The target is prefoldin subunit 1 from Hanseniaspora.

Target sequence: MAVTEQDQRELSISQQQLVQLNQQKQLLKLTETELIEKNNKDYIYTGIGKAFFKQNKQDFQKQIKDNTDMIDEHLNAIHKKIDIISKK

Starting binder: SLSLLKLLRRLKYTFYESDDGDEFVVIAIFAGDDDGILKVVVKFSKDFMDAVMDGDDDELDEFLRIILKAIAKKIKKEKKS

Co-folded model of the target and the binder:
Amino acid sequence: MAVTEQDQRELSISQQQLVQLNQQKQLLKLTETELIEKNNKDYIYTGIGKAFFKQNKQDFQKQIKDNTDMIDEHLNAIHKKIDIISKK
Amino acid sequence: SLSLLKLLRRLKYTFYESDDGDEFVVIAIFAGDDDGILKVVVKFSKDFMDAVMDGDDDELDEFLRIILKAIAKKIKKEKKS
Repeated sequence: MAVTEQDQRELSISQQQLVQLNQQKQLLKLTETELIEKNNKDYIYTGIGKAFFKQNKQDFQKQIKDNTDMIDEHLNAIHKKIDIISKK
Repeated sequence: SLSLLKLLRRLKYTFYESDDGDEFVVIAIFAGDDDGILKVVVKFSKDFMDAVMDGDDDELDEFLRIILKAIAKKIKKEKKS
């Protein structure tokens, strides 16, 4: 059974999503290493442009975990989609 | 200049005080175009960061300029590799 043009577009989109999500996950891992593991204080500062604020390190770490879990959920869904397309 | 203003509004960074309190460590982590992740680390003296955090606009502008310059240098260096 031949792979359709729509199947090829869906596969390409899914592969791009995998790259982007894995890159986001690597960003989160490096963030944890640099800002959680290397920082001995209980707080961290976050800045956006000229605005910055102090936040609890434990809360920041929880945000990293929650974002990582969300990314893993998306990766699992994309892998299932790719498996379906690849079995054609 | 318009591109620089847009970048300034979107610049995200984090920083923390060193263990001995002598410095602040500023970290910006961002995605490169080719699957790479780029990290910039800039250290500032406590006296300078105290002025920045106290809301001195001239010191805040200098703080952001130094970080942006370090990011630009990192991007240029990675393109040569």

All structures and binding effects described here are computed predictions, and none has been measured.

## Y16L

Y16, on the binder's first strand, rests against the target's L35 and N39. The Y16L variant's engagement with the target is predicted to fade sharply, and the starting design remains the running best. No reliable bound arrangement emerges. Leucine keeps a hydrophobic surface but lacks tyrosine's reach, flat ring and hydroxyl, some combination of which this site appears to need.

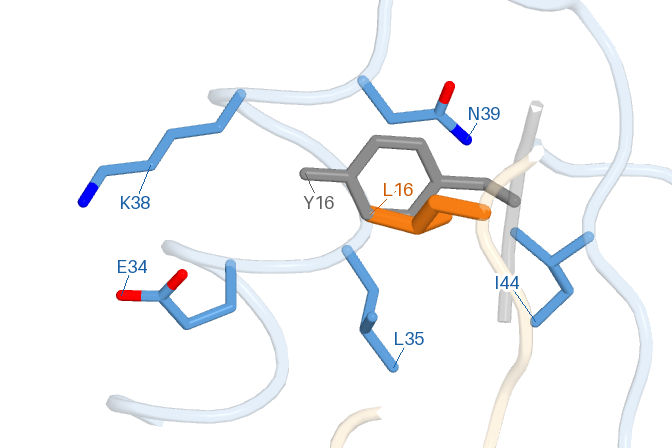
Y16L beside the target's L35 and N39, with the old side chain gray, the new one orange and target residues blue. These views use one predicted model apiece and draw its polar contacts as dashes; some don't hold up in repeat predictions, and the text doesn't count them.

## G36K

G36, on the binder's third strand, hydrogen-bonds through its backbone to the target's Q23. Introducing G36K is predicted to leave binding intact, and the mutation is set aside. Lysine makes no lasting contact with the target, suggesting that the backbone bond is dispensable.

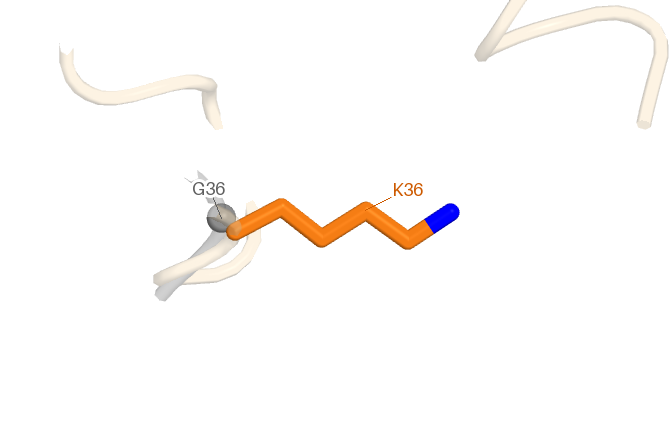
G36K, with no target residue near enough to be drawn.

## Y13F

The binder's Y13 pairs backbone to backbone with the target's G47, lies against it, and hydrogen-bonds to the backbone of G49. The Y13F variant is expected to bind about as strongly and is not kept. Phenylalanine preserves the strand pairing but, lacking a hydroxyl, loses the bond to G49. Among other shifts, the binder's R9 replaces L11 in pairing with G49, and K12 meets the target's T46, which may offset the loss.

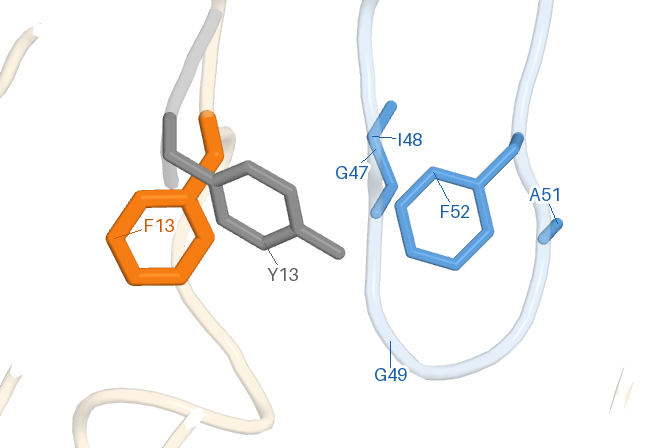
Y13F near the target's G47, G49 and F52.

## K39R

K39, on the binder's third strand, packs against the target's E34 and forms a salt bridge with it, close to the like-charged K38. For K39R the predicted effect on binding is unfavorable, so lysine stays. Arginine makes the same contacts, leaving the decline unexplained. Its bulkier charged group may fit less comfortably between the two target residues.

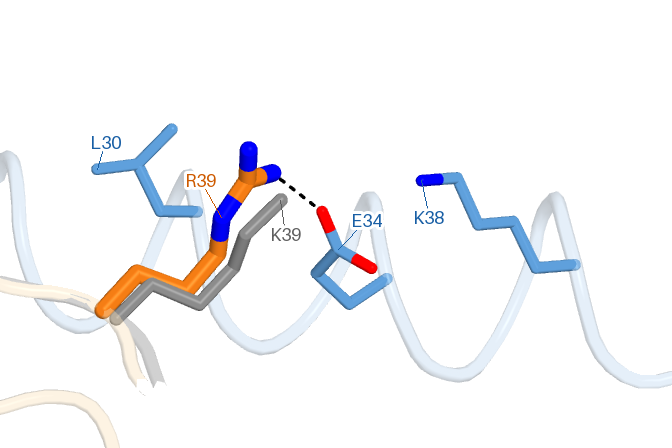
K39R beside the target's L30, E34 and K38.

## Y16H

This variant puts histidine in place of the binder tyrosine that touches the target's L35 and N39. Its computed engagement with the target falls steeply, and Y16H is dropped. As with leucine, the complex has no dependable modelled arrangement. A ring alone seems insufficient, perhaps because histidine's is smaller and more polar.

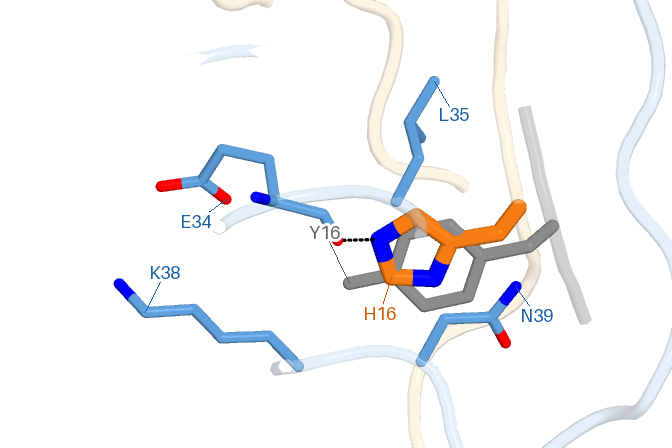
Y16H near the target's L35, K38 and N39.

## D57E

D57, on the binder's third helix, forms a salt bridge with K50 in a target loop. Introducing D57E is expected to leave binding unchanged, and aspartate is retained. Glutamate makes the same bridge, probably because the flexible lysine can accommodate an acid one carbon longer.

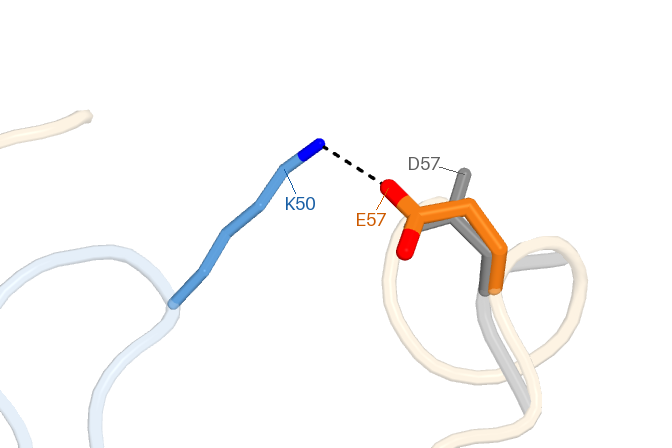
D57E beside the target's K50.

## I37V

I37, on the binder's third strand, lies against Q23, Q26, L27 and L30 of a target helix. The I37V variant is predicted to bind more strongly and becomes the running best. Valine touches only Q26 and L27, so added contact cannot explain the gain. It keeps the branched shape that suits a strand, and its smaller size may let the sheet settle more easily against the helix.

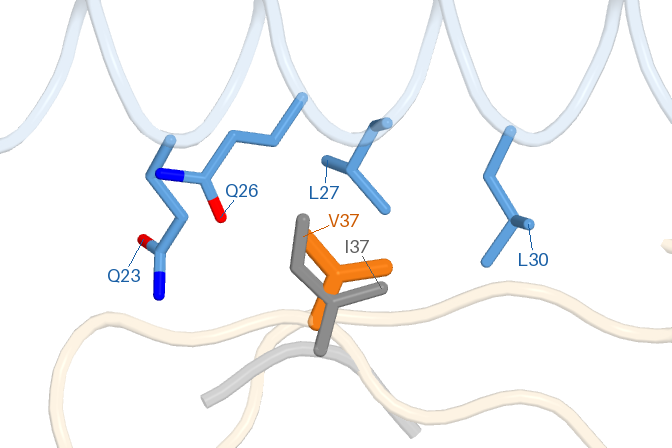
I37V facing the target's Q23, Q26, L27 and L30.

## T14H

T14, on the binder's first strand, touches the target's L35 and T46. The prediction for T14H is favorable, and it joins I37V in the running best. Histidine keeps both contacts, reaches the target's I44 and F60, and hydrogen-bonds to T46, while the binder's V52 leaves the target's F52. The new contacts need not be the cause: removing threonine's branched side chain may itself ease the fit.

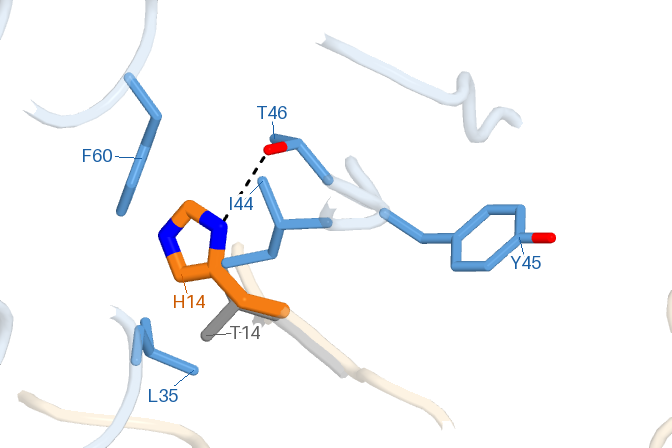
T14H among the target's L35, I44, T46 and F60.

## Y13F with V37 and H14

Y13F now enters a binder carrying both accepted mutations, where Y13 still engages the target's G47 and G49. The variant's predicted engagement weakens, so tyrosine stays. Phenylalanine keeps its hold on G47 and reaches F52, but again loses the bond to G49. Despite some new packing elsewhere, the binder's L64 leaves the target's G49 and K50, and D61 loses its bridge to K50. The hydroxyl may help hold this target loop, with a value that depends on the surrounding sequence.

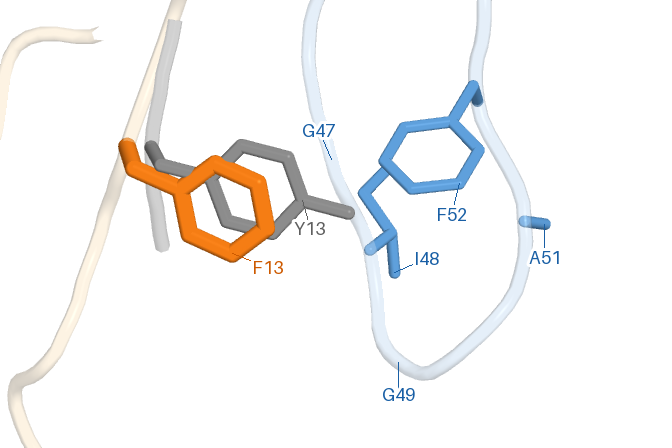
Y13F in the updated binder, near the target's G47, G49 and F52.

## D34G

D34 sits in a binder loop and has no persistent target contact. Introducing D34G is predicted to preserve binding, and it is not adopted. Glycine's backbone bonds to the target's Q23, while the binder's G32 loses its own bond to Q23 and D35 leaves the target's V19. The loop seems merely to trade minor contacts.

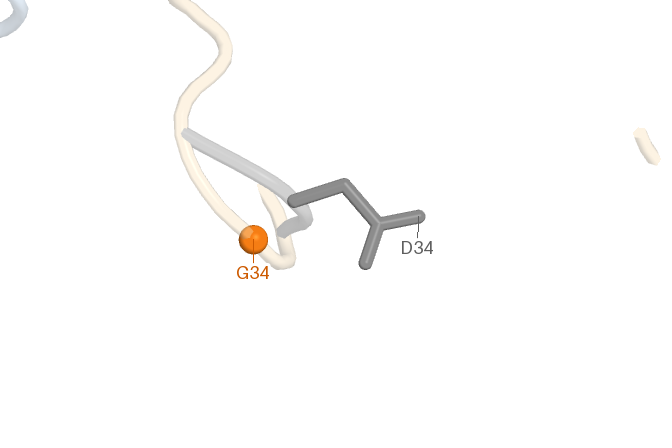
D34G, with no target residue within drawing range.

## D35P

In the same binder loop, D35 leans on the target's V19. The D35P variant is expected to bind about as strongly, leaving the running best unchanged. Proline only grazes the target's V19, Q23 and Q26. Neither the acid nor firm contact with V19 appears necessary.

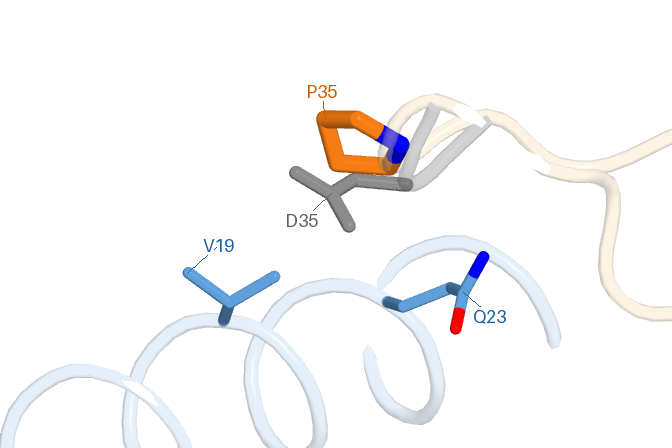
D35P near the target's V19 and Q23.

## A31P

In the running best, A31 on the second strand just brushes the target's Q23 and L27. A31P is predicted to be neutral for binding and is left out. Proline makes the same faint contacts, while the binder's D34 gains a backbone bond to Q23 and D35 slips off the target's V19. Proline usually disrupts strands, but may be tolerated this close to the loop.

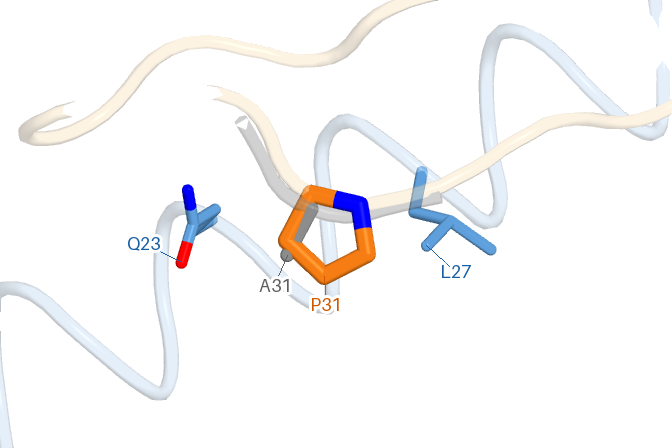
A31P beside the target's Q23 and L27.

## Y16Q

Glutamine now replaces the binder's Y16, which still packs against the target's L35 and N39. The Y16Q variant's engagement is expected to fade, and it is not carried forward. Glutamine loses L35, touches N39, K41 and Y45, and bonds to the backbone of Y43. The binder shifts, gaining contacts with the target's K38 and L30 but breaking the bonds from its L11 and E17 to the target's G49 and Y43. All three replacements suggest that tyrosine's large ring helps fix the binder's placement.

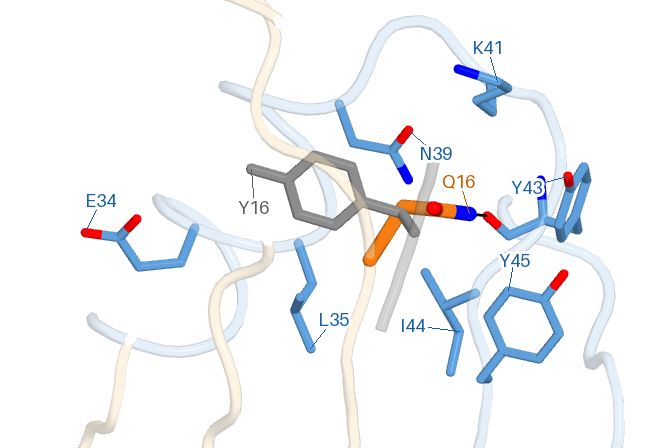
Y16Q among the target's L35, N39, K41, Y43 and Y45.

## I29L

I29, on the binder's second strand, meets L27, L30 and T31 of the target helix. Introducing I29L should leave predicted binding intact, and isoleucine remains. Leucine keeps L30 and T31 but lets go of L27, and the binder's D35 loses the target's V19. This patch seems to accept either branching of a similarly sized hydrophobic side chain.

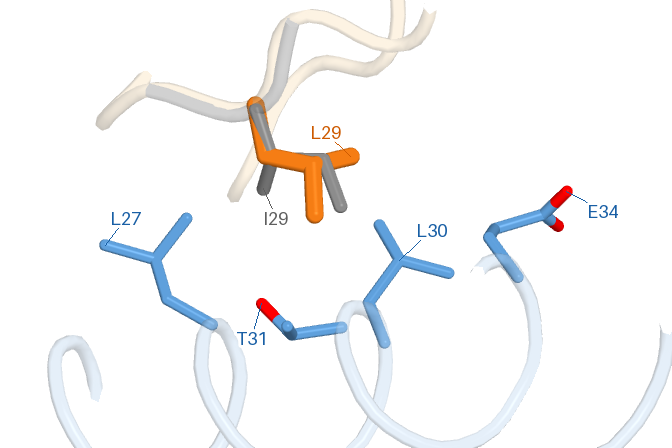
I29L facing the target's L27, L30 and T31.

## D35N

D35N removes the charge from the binder loop residue that touches the target's V19. The variant is predicted to bind about as strongly and is set aside. Asparagine keeps the contact, supporting the inference that charge matters little here.

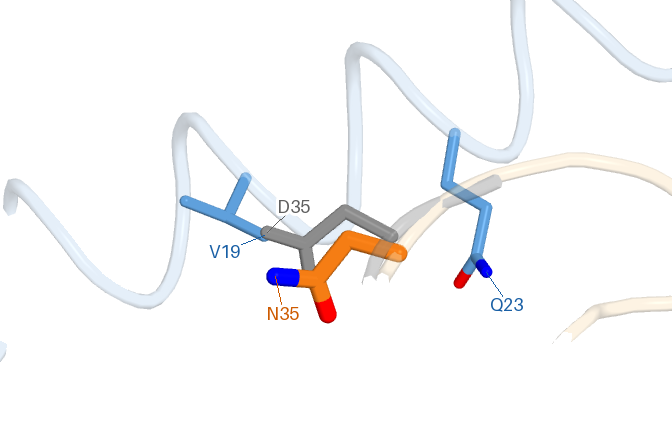
D35N near the target's V19 and Q23.

## H14S

The binder's H14 contacts the target's L35, I44, T46 and F60 and hydrogen-bonds to T46. The computed verdict on H14S is neutral, and histidine stays. Serine touches only L35 and I44, so histidine's further contacts appear dispensable. Neither residue branches at its first side-chain carbon as threonine does, which may be the more relevant difference.

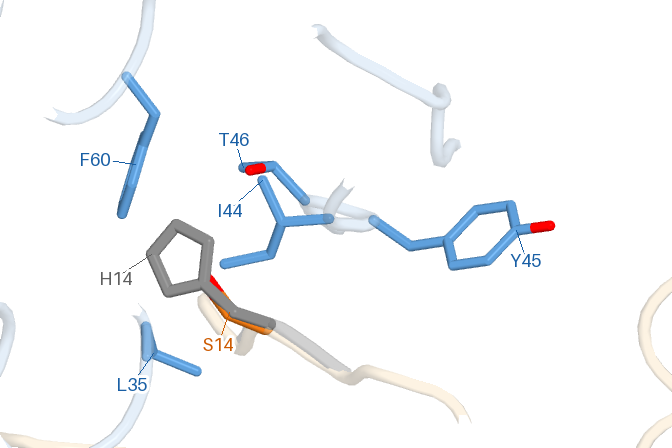
H14S among the target's L35, I44, T46 and F60.

## F30M

F30, on the binder's second strand, only skims the target's L27. The F30M variant's modelled engagement remains steady, and it is not kept. Methionine touches L27 just as lightly, while the binder's V37 gains the target's L30 and G32 loses its bond to Q23. The position probably contributes little directly.

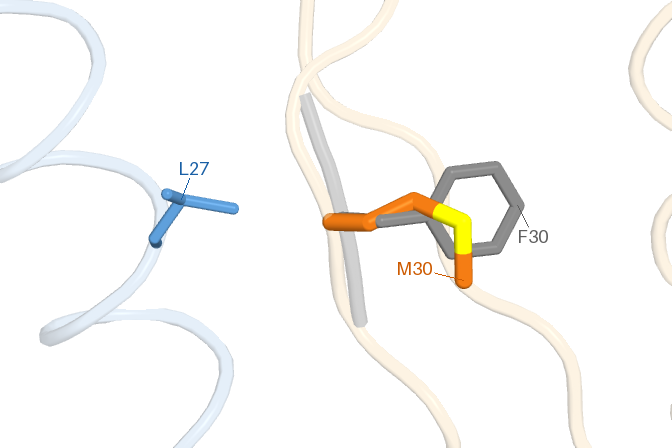
F30M beside the target's L27.

## The resulting design

The best design overall carries T14H and I37V. It is predicted to bind far better than the starting design, with a confidently modelled interface.

Final binder: SLSLLKLLRRLKYHFYESDDGDEFVVIAIFAGDDDGVLKVVVKFSKDFMDAVMDGDDDELDEFLRIILKAIAKKIKKEKKS

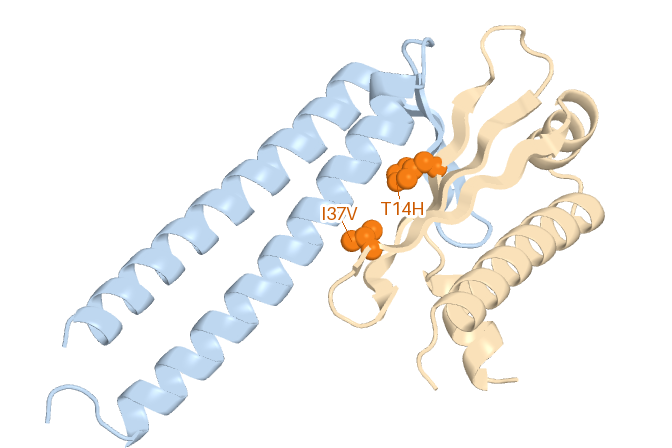
The final complex, with the target pale blue, the binder pale orange and the side chains of T14H and I37V as orange spheres.

## What the target asks of a binder

The modelled interface centers on strand pairing, with the backbones of the binder's L11, Y13 and F15 bonded to the target's G49, G47 and Y45. The predictions favor tyrosine at binder position 16, against the target's L35 and N39, and argue against leucine, histidine or glutamine there. They also favor tyrosine at 13, whose bond to G49 appears to matter in the improved binder. At 14, histidine is preferred to threonine, and serine does about as well as histidine.

Along the target helix, the predictions favor moderate hydrophobic side chains on the binder: valine over isoleucine at 37, and isoleucine or leucine at 29. Opposite the target's E34, binder position 39 does better with lysine than arginine, while either acid at 57 pairs with the target's K50. The binder's F15 and M53 cover the target's Y45 and F52, though neither was varied. Mutations at binder positions 30, 31 and 34 to 36 make little predicted difference, and extra contacts alone are a poor guide to a better design.